The target was a DUF4339 domain-containing protein from Erysipelotrichaceae, or possibly one domain of it.

Target sequence: MDAGSEKIWYYMKNDGSRDKYGPYSDKELSNLISKGILDGNDWIWMPDLSQWMKIGNTIYSFYLTESSEFENDFNI

Its site comprised short helical segments and neighbouring loops, mainly toward the C-terminus. The binder was a nanobody (VHH), numbered sequentially along the chain.

Starting design: QVQLQESGGGLVQPGGSLRLSCAASGSSRTPSVMGWYRQDPGKGRELVALISKDGMTKYAGSVKGRFTISRDNAKNTVYLEMSSLKPEDTAVYYCNAVLLLSSTRRRKFWGQGTQVTVSS

Computed backbone of the complex, before any changes:
């Protein structure tokens, strides 16, 4: 709810290492994504979640890089 | 091209309820995120609520407990059930959808807005 206040988020890169990093606030997590350090295939988790979630399937996919108005050939 | 079609806005008395709907068309992909923003004249857009494909939600503090966001992934449609409406909820409400182009890139789409007015 409140962006950037509580440090509750952990991440794992989708690289097979299973190294866990955290805790991060909502704002810190959002920045990691917007800077390209994390992408949609990477995993995030917080204590209330029963399992890790791919960033691309979460609300944090919002912070991925914006495409130009002229899209690739995917049919959207 | 993706198009967002909003409905459900209108005039309501304080304490009343409205249900907003927004359907995304023109895409074969299920949006990763759908949601609602609102804007008062002369101000920037503010987040109201978001919901991800997996059902993760986020609400602005000012609407928590009064608004409920939901979505139907098969219909690419997002809903906002608004209850206990207050005059300060008066705004143009904009539907938003996020489609992933790749693991690193996404594209946002916006509706044209629907007016919600809370007044006695």
């Amino acid at each position: 709810m409140d962006a950037g206040s509580e440090k509750i988020w952990y991440y794992m890169k989708n690289d097979g290492s299973r190294d866990k990093y955290g805790p991060y606030s909502d704002k810190e997590l959002s920045n990691l994504i917007s800077k390209g350090i994390l992408d949609g295939n990477d995993w995030i988790w917080m204590p209330d979640l029963s399992q890790w979630m791919k960033i691309g399937n979460t609300i944090y996919s919002f912070y991925l890089t914006e495409s130009s108005e002229f899209e690739n050939d995917f049919n959207i | 091209q993706v198009q967002l079609q909003e409905s459900g806005g209108g005039l309501v008395q304080p304490g009343g309820s409205l249900r907003l709907s927004c359907a995304a068309s023109g895409s074969s992909r299920t949006p990763s995120v759908m949601g609602w923003y609102r804007q008062d004249p002369g101000k920037g857009r503010e987040l109201v609520a978001l919901i991800s494909k997996d059902g993760m939600t986020k609400y602005a503090g000012s609407v928590k407990g009064r608004f409920t966001i939901s979505r139907d992934n098969a219909k690419n449609t997002v809903y906002l059930e608004m209850s206990s409406l207050k005059p300060e909820d008066t705004a143009v409400y904009y539907c938003n959808a996020v489609l992933l182009l790749s693991s690193t890139r996404r594209r946002k789409f916006w509706g044209q807005g629907t007016q919600v007015t809370v007044s006695s």

All structures and effects on binding were computed estimates, and none was measured.

The first variant combined S28F in CDR1 with R107G in CDR3. Ser28 had no stable contact, while Arg107 lay against target Glu71. The binder bearing both was predicted to engage the target less tightly than the starting design. It could not be placed reliably, and neither replacement could be blamed individually.

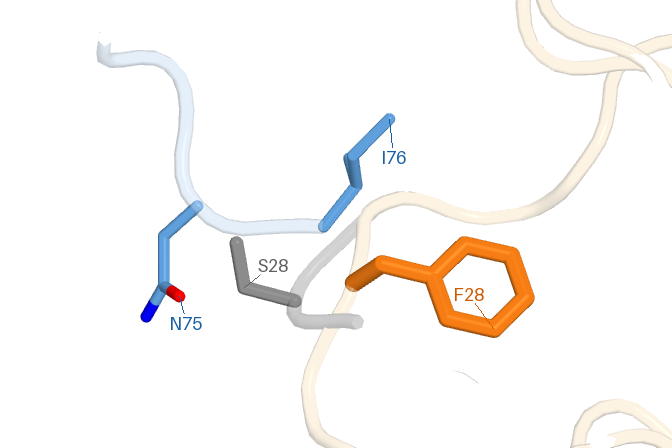
S28F overlaid on the earlier pose near target Asn75 and Ile76, with the old side chain gray, the new one orange and target residues blue. The close-ups each come from a single predicted structure, whose polar contacts are dashed; the text goes by what most predictions agree on, which may be fewer bonds.

Y59H replaced a CDR2 tyrosine that made no lasting contact with the target. Predicted affinity was maintained, and the starting design was kept. Histidine made no lasting contact either, consistent with a position outside the interface.

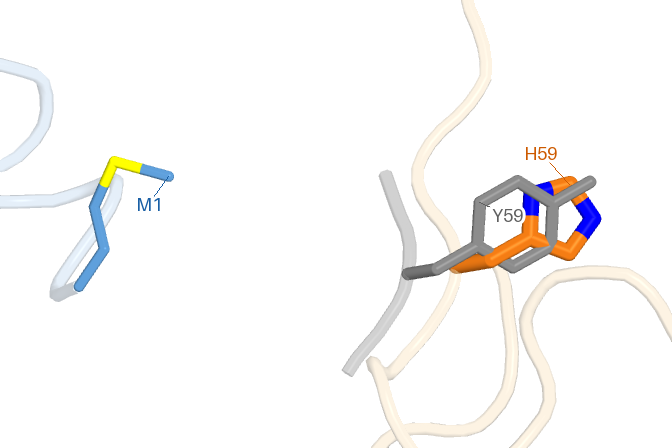
Y59H, with target Met1.

T57S removed a methyl group from CDR2 Thr57, which grazed target Ile59. In this variant, the modelled interaction was weakened. No dependable pose emerged, and so marginal a contact did not explain the loss.

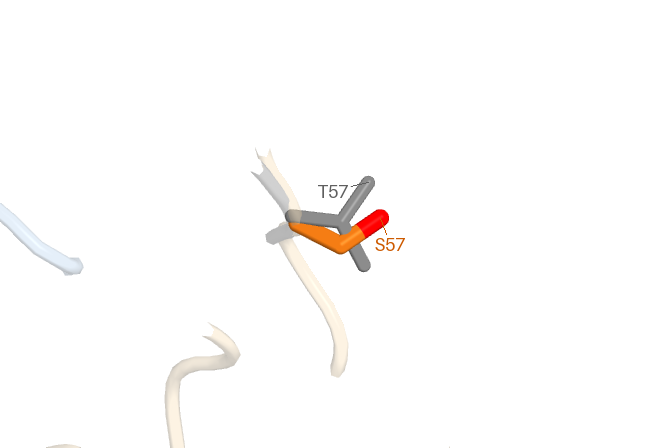
T57S overlaid on the earlier pose, with no target residue close enough to draw.

L50M in CDR2 was paired with V98I in CDR3. Leu50 only brushed target Ile59, as Val98 did target Phe62. Following these replacements, the target was expected to be bound better, and the variant became the best design so far. Met50 now packed against Ile59 and Ile98 against Phe62, while the backbone of binder Lys108 gained a hydrogen bond to target Glu66. The longer side chains probably reached this hydrophobic patch more fully, although their contributions were not separated.

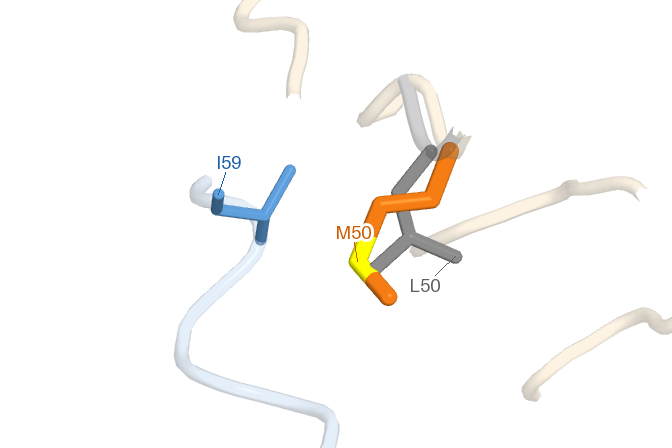
L50M, with target Ile59.

T57V exchanged the hydroxyl of binder Thr57, still at the edge of target Ile59, for a methyl group. This binder was predicted to engage the target as tightly as the best design so far and was not adopted. Val57 made no persistent contact. Since valine was tolerated and serine was not, the branched shape may have mattered more than the hydroxyl.

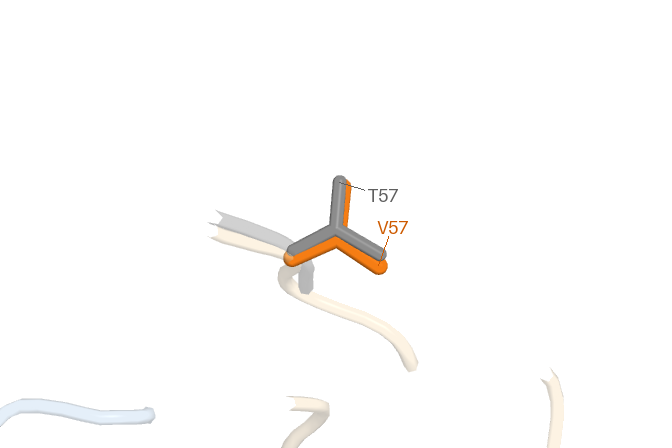
T57V, with no target residue close enough to draw.

R107V replaced the CDR3 arginine, now in light contact with target Glu66, Ser67 and Ser68. Computed affinity worsened sharply, and no reliable pose was found. The light contacts did not account for this, although a long, positive side chain may have suited this acidic stretch of the target.

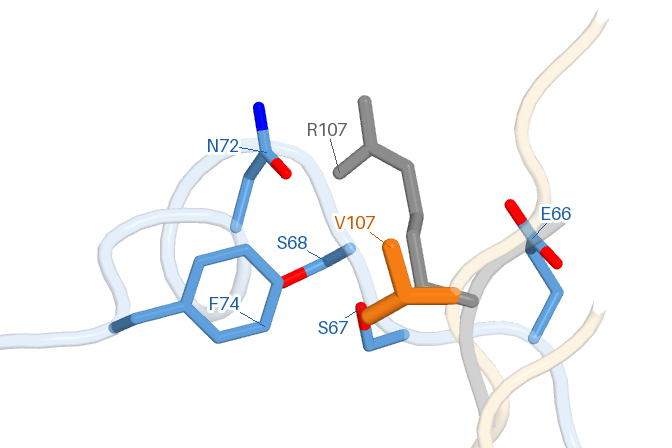
R107V overlaid on the earlier pose, with target Glu66, Ser67, Ser68, Asn72 and Phe74.

I98L and R106K were introduced together in CDR3. Ile98 rested on target Phe62. Arg106 hydrogen-bonded to the backbone of target Phe62 and Leu64, formed a salt bridge with Glu66, and paired through its own backbone with Thr65 and Ser67. The predicted interaction was preserved, and the variant was set aside. Leu98 touched target Ser61 as well as Phe62. Lys106 kept the backbone pairing and the bond to Phe62, but lost the salt bridge and the bond to Leu64. Elsewhere, binder Ser32 and Asp54 gained hydrogen bonds to the target backbone, while Val33 lost contact with target Ile59. These gains and losses may have offset one another.

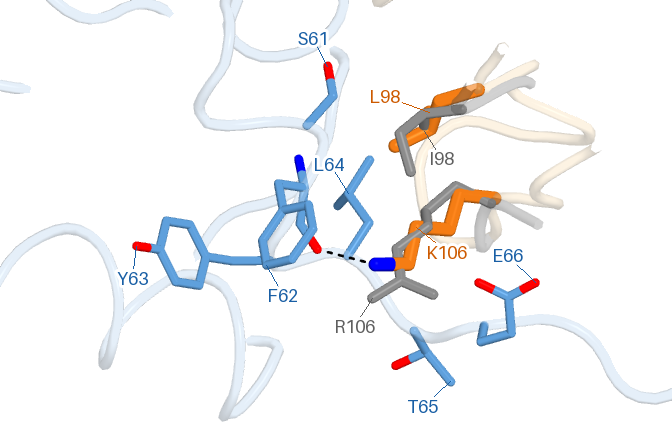
R106K and I98L, with target Ser61 through Glu66.

S52G removed the side chain of CDR2 Ser52, which hydrogen-bonded to the backbone of target Asn57 and packed against Thr58 and Ile59. Following this replacement, the target was expected to be bound far better, and the variant became the best design so far. Gly52 itself hardly touched the target, but binder Lys53 and Asp54 both formed backbone-to-backbone hydrogen bonds with Asn57, and Lys53 also packed against it. Glycine probably gave the loop the room or flexibility to settle directly against the target's main chain.

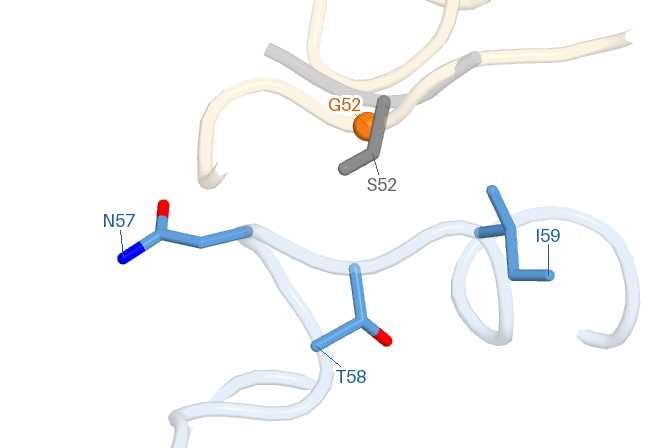
S52G, with target Asn57, Thr58 and Ile59.

D54W in CDR2 was combined with F109Y in CDR3. Besides its backbone bond to target Asn57, Asp54 packed against Met53, Asn57 and Thr58, whereas Phe109 had no stable contact. The binder bearing both was predicted to engage the target much less tightly. Trp54 still touched Met53 and Asn57 but lost Thr58 and the backbone bond, and Tyr109 remained away from the target. The bulky indole may have disturbed the closely fitted loop, although an effect of F109Y could not be excluded.

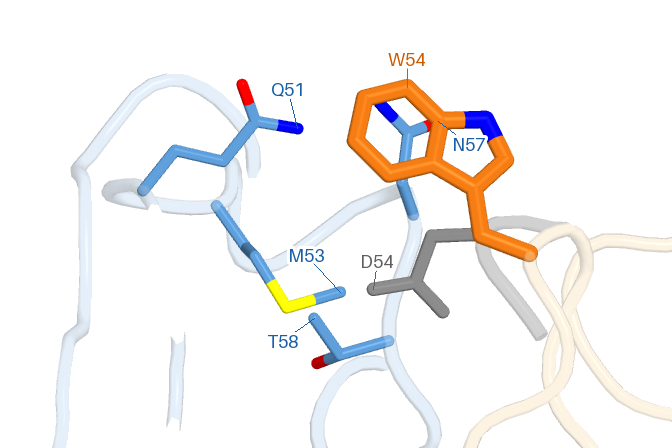
D54W, with target Gln51, Met53, Asn57 and Thr58.

D54E and R106A altered the same aspartate, seated against target Met53, Asn57 and Thr58, and the arginine that bonded to target Phe62, Leu64 and Glu66. Modelled affinity fell steeply. Glu54 contacted only Asn57, with a hydrogen bond that was no longer between backbones. Ala106 retained only its backbone pairing with target Thr65 and Ser67, and new contacts from binder Lys108 to Phe62 and Glu66 apparently did not compensate. Either replacement could have caused the decline.

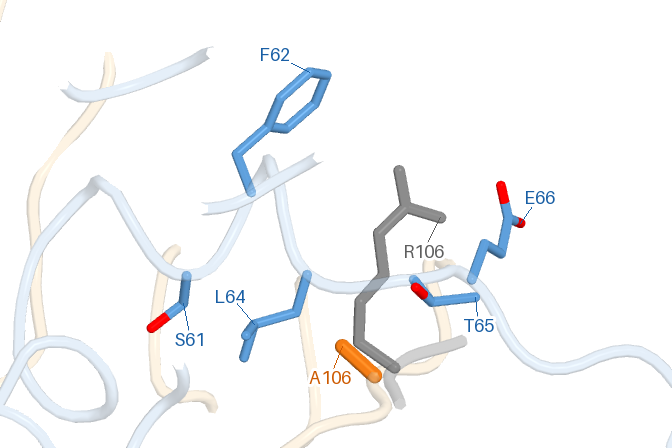
R106A, with target Ser61, Phe62, Leu64, Thr65 and Glu66.

D54L, made alone, put a nonpolar residue of similar shape in place of the aspartate beside target Asn57. In this variant, the predicted interaction was greatly weakened, and the binder had no trustworthy placement. Together with the tryptophan and glutamate variants, this suggested that the position needed a side chain both short and polar.

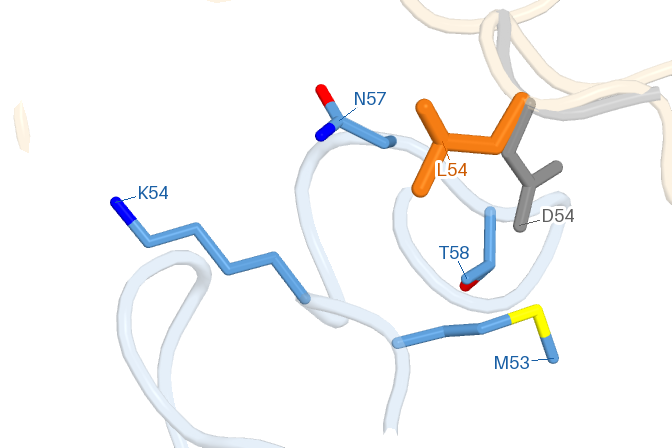
D54L overlaid on the earlier pose, with target Met53, Lys54, Asn57 and Thr58.

F109L replaced the CDR3 phenylalanine that had no regular contact with the target. The target was then expected to be bound worse than by the best design so far. Leu109 had no regular contact either, so any explanation was indirect, such as a role for the ring in supporting CDR3.

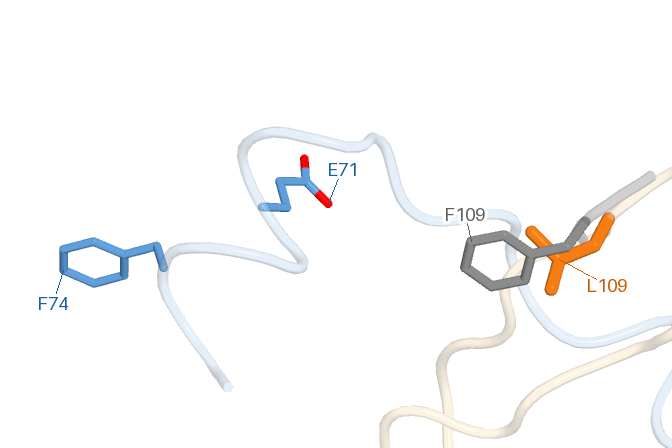
F109L, with target Glu71 and Phe74.

V33I in CDR1 was paired with T57V in CDR2. Val33 packed against target Ile59, which Thr57 only grazed. The binder bearing both was predicted to engage the target more tightly and became the best design so far. Ile33 reached target Phe62 as well as Ile59, while Val57 remained peripheral. T57V had been neutral in an earlier design, so fuller hydrophobic packing by Ile33 was the likelier cause, though V33I was never tested alone.

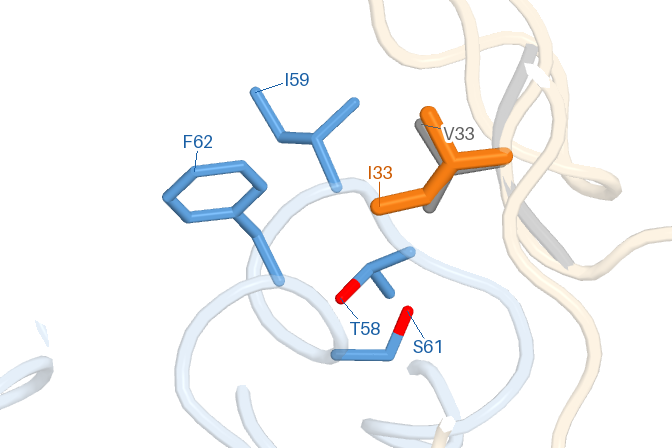
V33I, with target Thr58, Ile59, Ser61 and Phe62.

I98M replaced the CDR3 isoleucine lying against target Phe62. Predicted affinity worsened. Met98 still contacted Phe62, and binder Leu101 and Arg107 gained contacts with target Ile76, but binder Ser32 lost its hydrogen bond to the backbone of target Gly56. The flexible, unbranched methionine may have seated the binder less precisely than isoleucine or leucine.

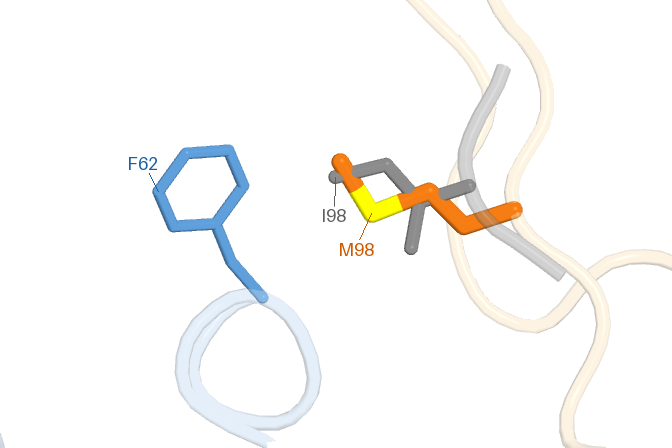
I98M, with target Phe62.

S103A removed the hydroxyl of CDR3 Ser103, which packed against target Asp39 and Asn41 and paired through its backbone with Gly40. The computed interaction was greatly weakened. The pose shifted, leaving Ala103 in faint contact with target Met46, and the hydrogen bonds from binder Ser32 to target Gly56 and from binder Lys108 to target Glu66 disappeared. The hydroxyl may have helped hold CDR3 against this polar loop.

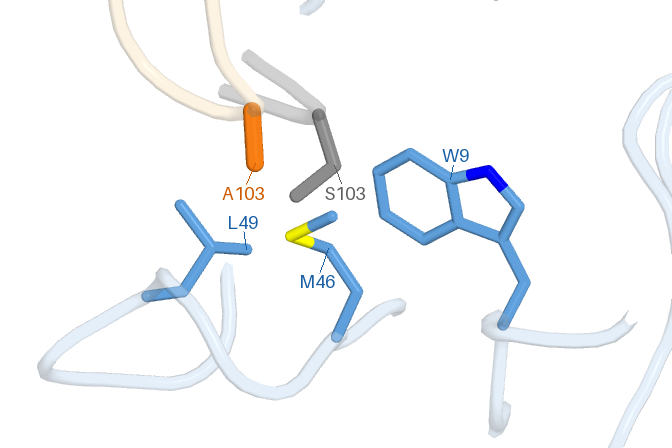
S103A, with the earlier binder overlaid on the new pose and target Trp9, Met46 and Leu49.

R105T and R107Y each replaced a CDR3 arginine. Arg105 packed against target Thr65, while Arg107 now hydrogen-bonded to the backbone of target Ser67 and lay against Phe70. Following both, the target was expected to be bound far worse. Thr105 touched Ser67 instead of Thr65, Tyr107 kept only the Phe70 contact, and binder Lys108 lost its bond to target Glu66. The loss of hydrogen bonds and of positive charge beside an acidic loop was a plausible cause, though the replacements were not separated.

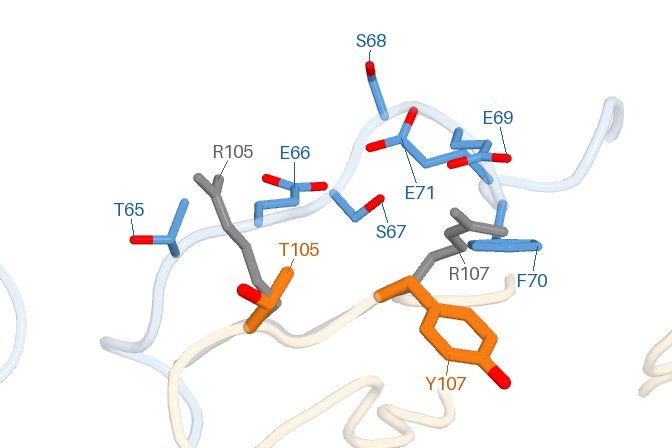
R107Y and R105T, with target Thr65 through Glu71.

I33F and R106F placed aromatic rings in CDR1 and CDR3. Ile33 had covered target Ile59 and Phe62, and Arg106 had bonded along the target segment from Phe62 to Ser67. This binder was predicted to engage the target much less tightly, and its position could not be established. Crowding at position 33, loss of polar bonds at position 106, or both may have been responsible.

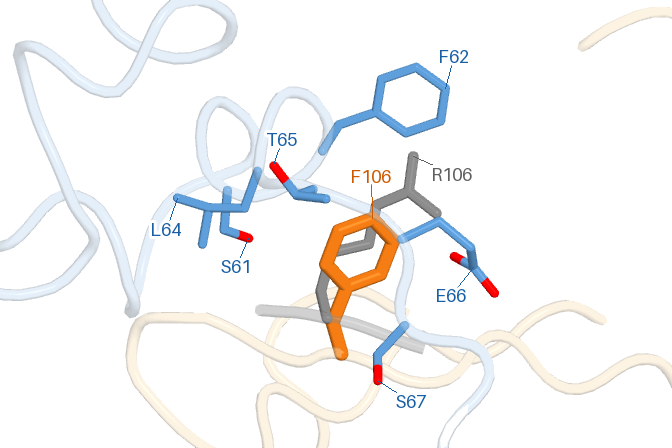
R106F overlaid on the earlier pose, with target Ser61, Phe62 and Leu64 through Ser67.

L100V shortened CDR3 Leu100, which lay against target Gly56 and Leu64. Modelled affinity declined. Val100 touched the same residues, but binder Thr104 lost its packing against target Asp39. The shorter side chain may have altered how the rest of the loop sat.

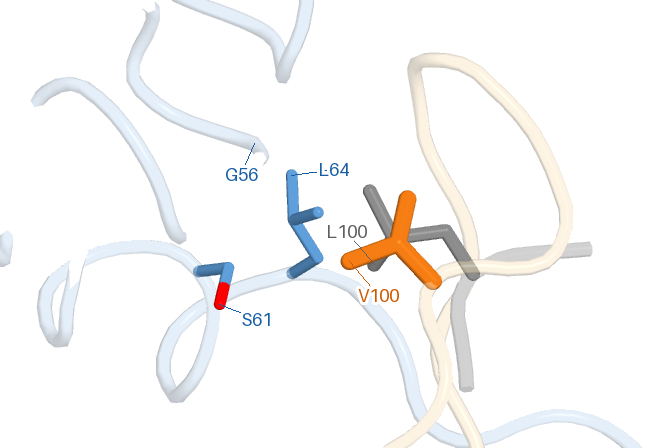
L100V, with target Gly56, Ser61 and Leu64.

S28T added a methyl group to CDR1 Ser28, which had no stable contact. The predicted interaction was preserved, and the replacement was not retained. Thr28 likewise stayed clear of the target, which probably explained the tolerance.

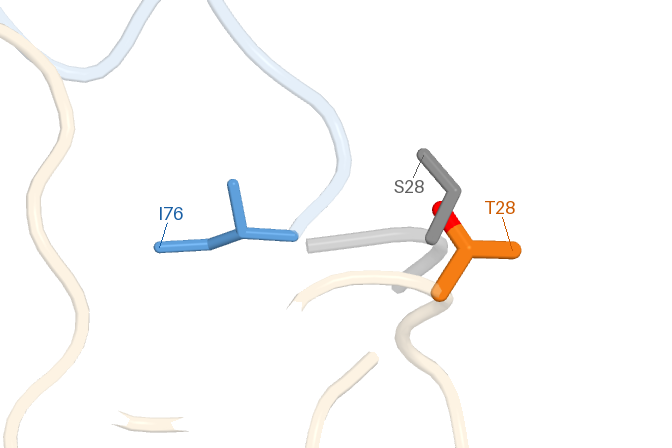
S28T, with target Ile76.

The best design overall carried V33I, L50M, S52G, T57V and V98I. It was predicted to bind far better than the starting design, with moderate confidence in the modelled interface.

Final design: QVQLQESGGGLVQPGGSLRLSCAASGSSRTPSIMGWYRQDPGKGRELVAMIGKDGMVKYAGSVKGRFTISRDNAKNTVYLEMSSLKPEDTAVYYCNAILLLSSTRRRKFWGQGTQVTVSS

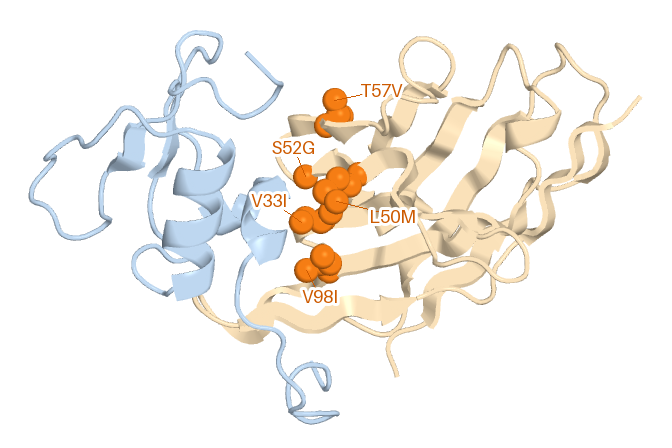
The final complex, with the target pale blue, the binder pale orange and side chains differing from the start as orange spheres.

The predictions favored covering target Ile59 and Phe62 with medium-sized aliphatic side chains, supplied by binder Ile33, Met50 and Ile98, with Leu100 against target Gly56 and Leu64. At target Asn57, they favored close backbone pairing, obtained with glycine at binder position 52 and a short, polar aspartate at 54. Along the acidic loop from target Thr65 to Phe70, they favored backbone hydrogen bonds from a positively charged CDR3, with arginine or possibly lysine at 106 and arginine at 107. Binder Ser103 suited the polar loop from target Asp39 to Asn41.

The predictions disfavored longer or nonpolar residues at binder position 54, removal of the Ser103 hydroxyl, loss of the CDR3 arginines to uncharged residues, methionine at 98 and valine at 100, although some of this evidence came from paired replacements. Conservative changes were tolerated at binder positions 28 and 59, but T57S and F109L lowered predicted affinity, so a residue with little target contact was not necessarily free to change.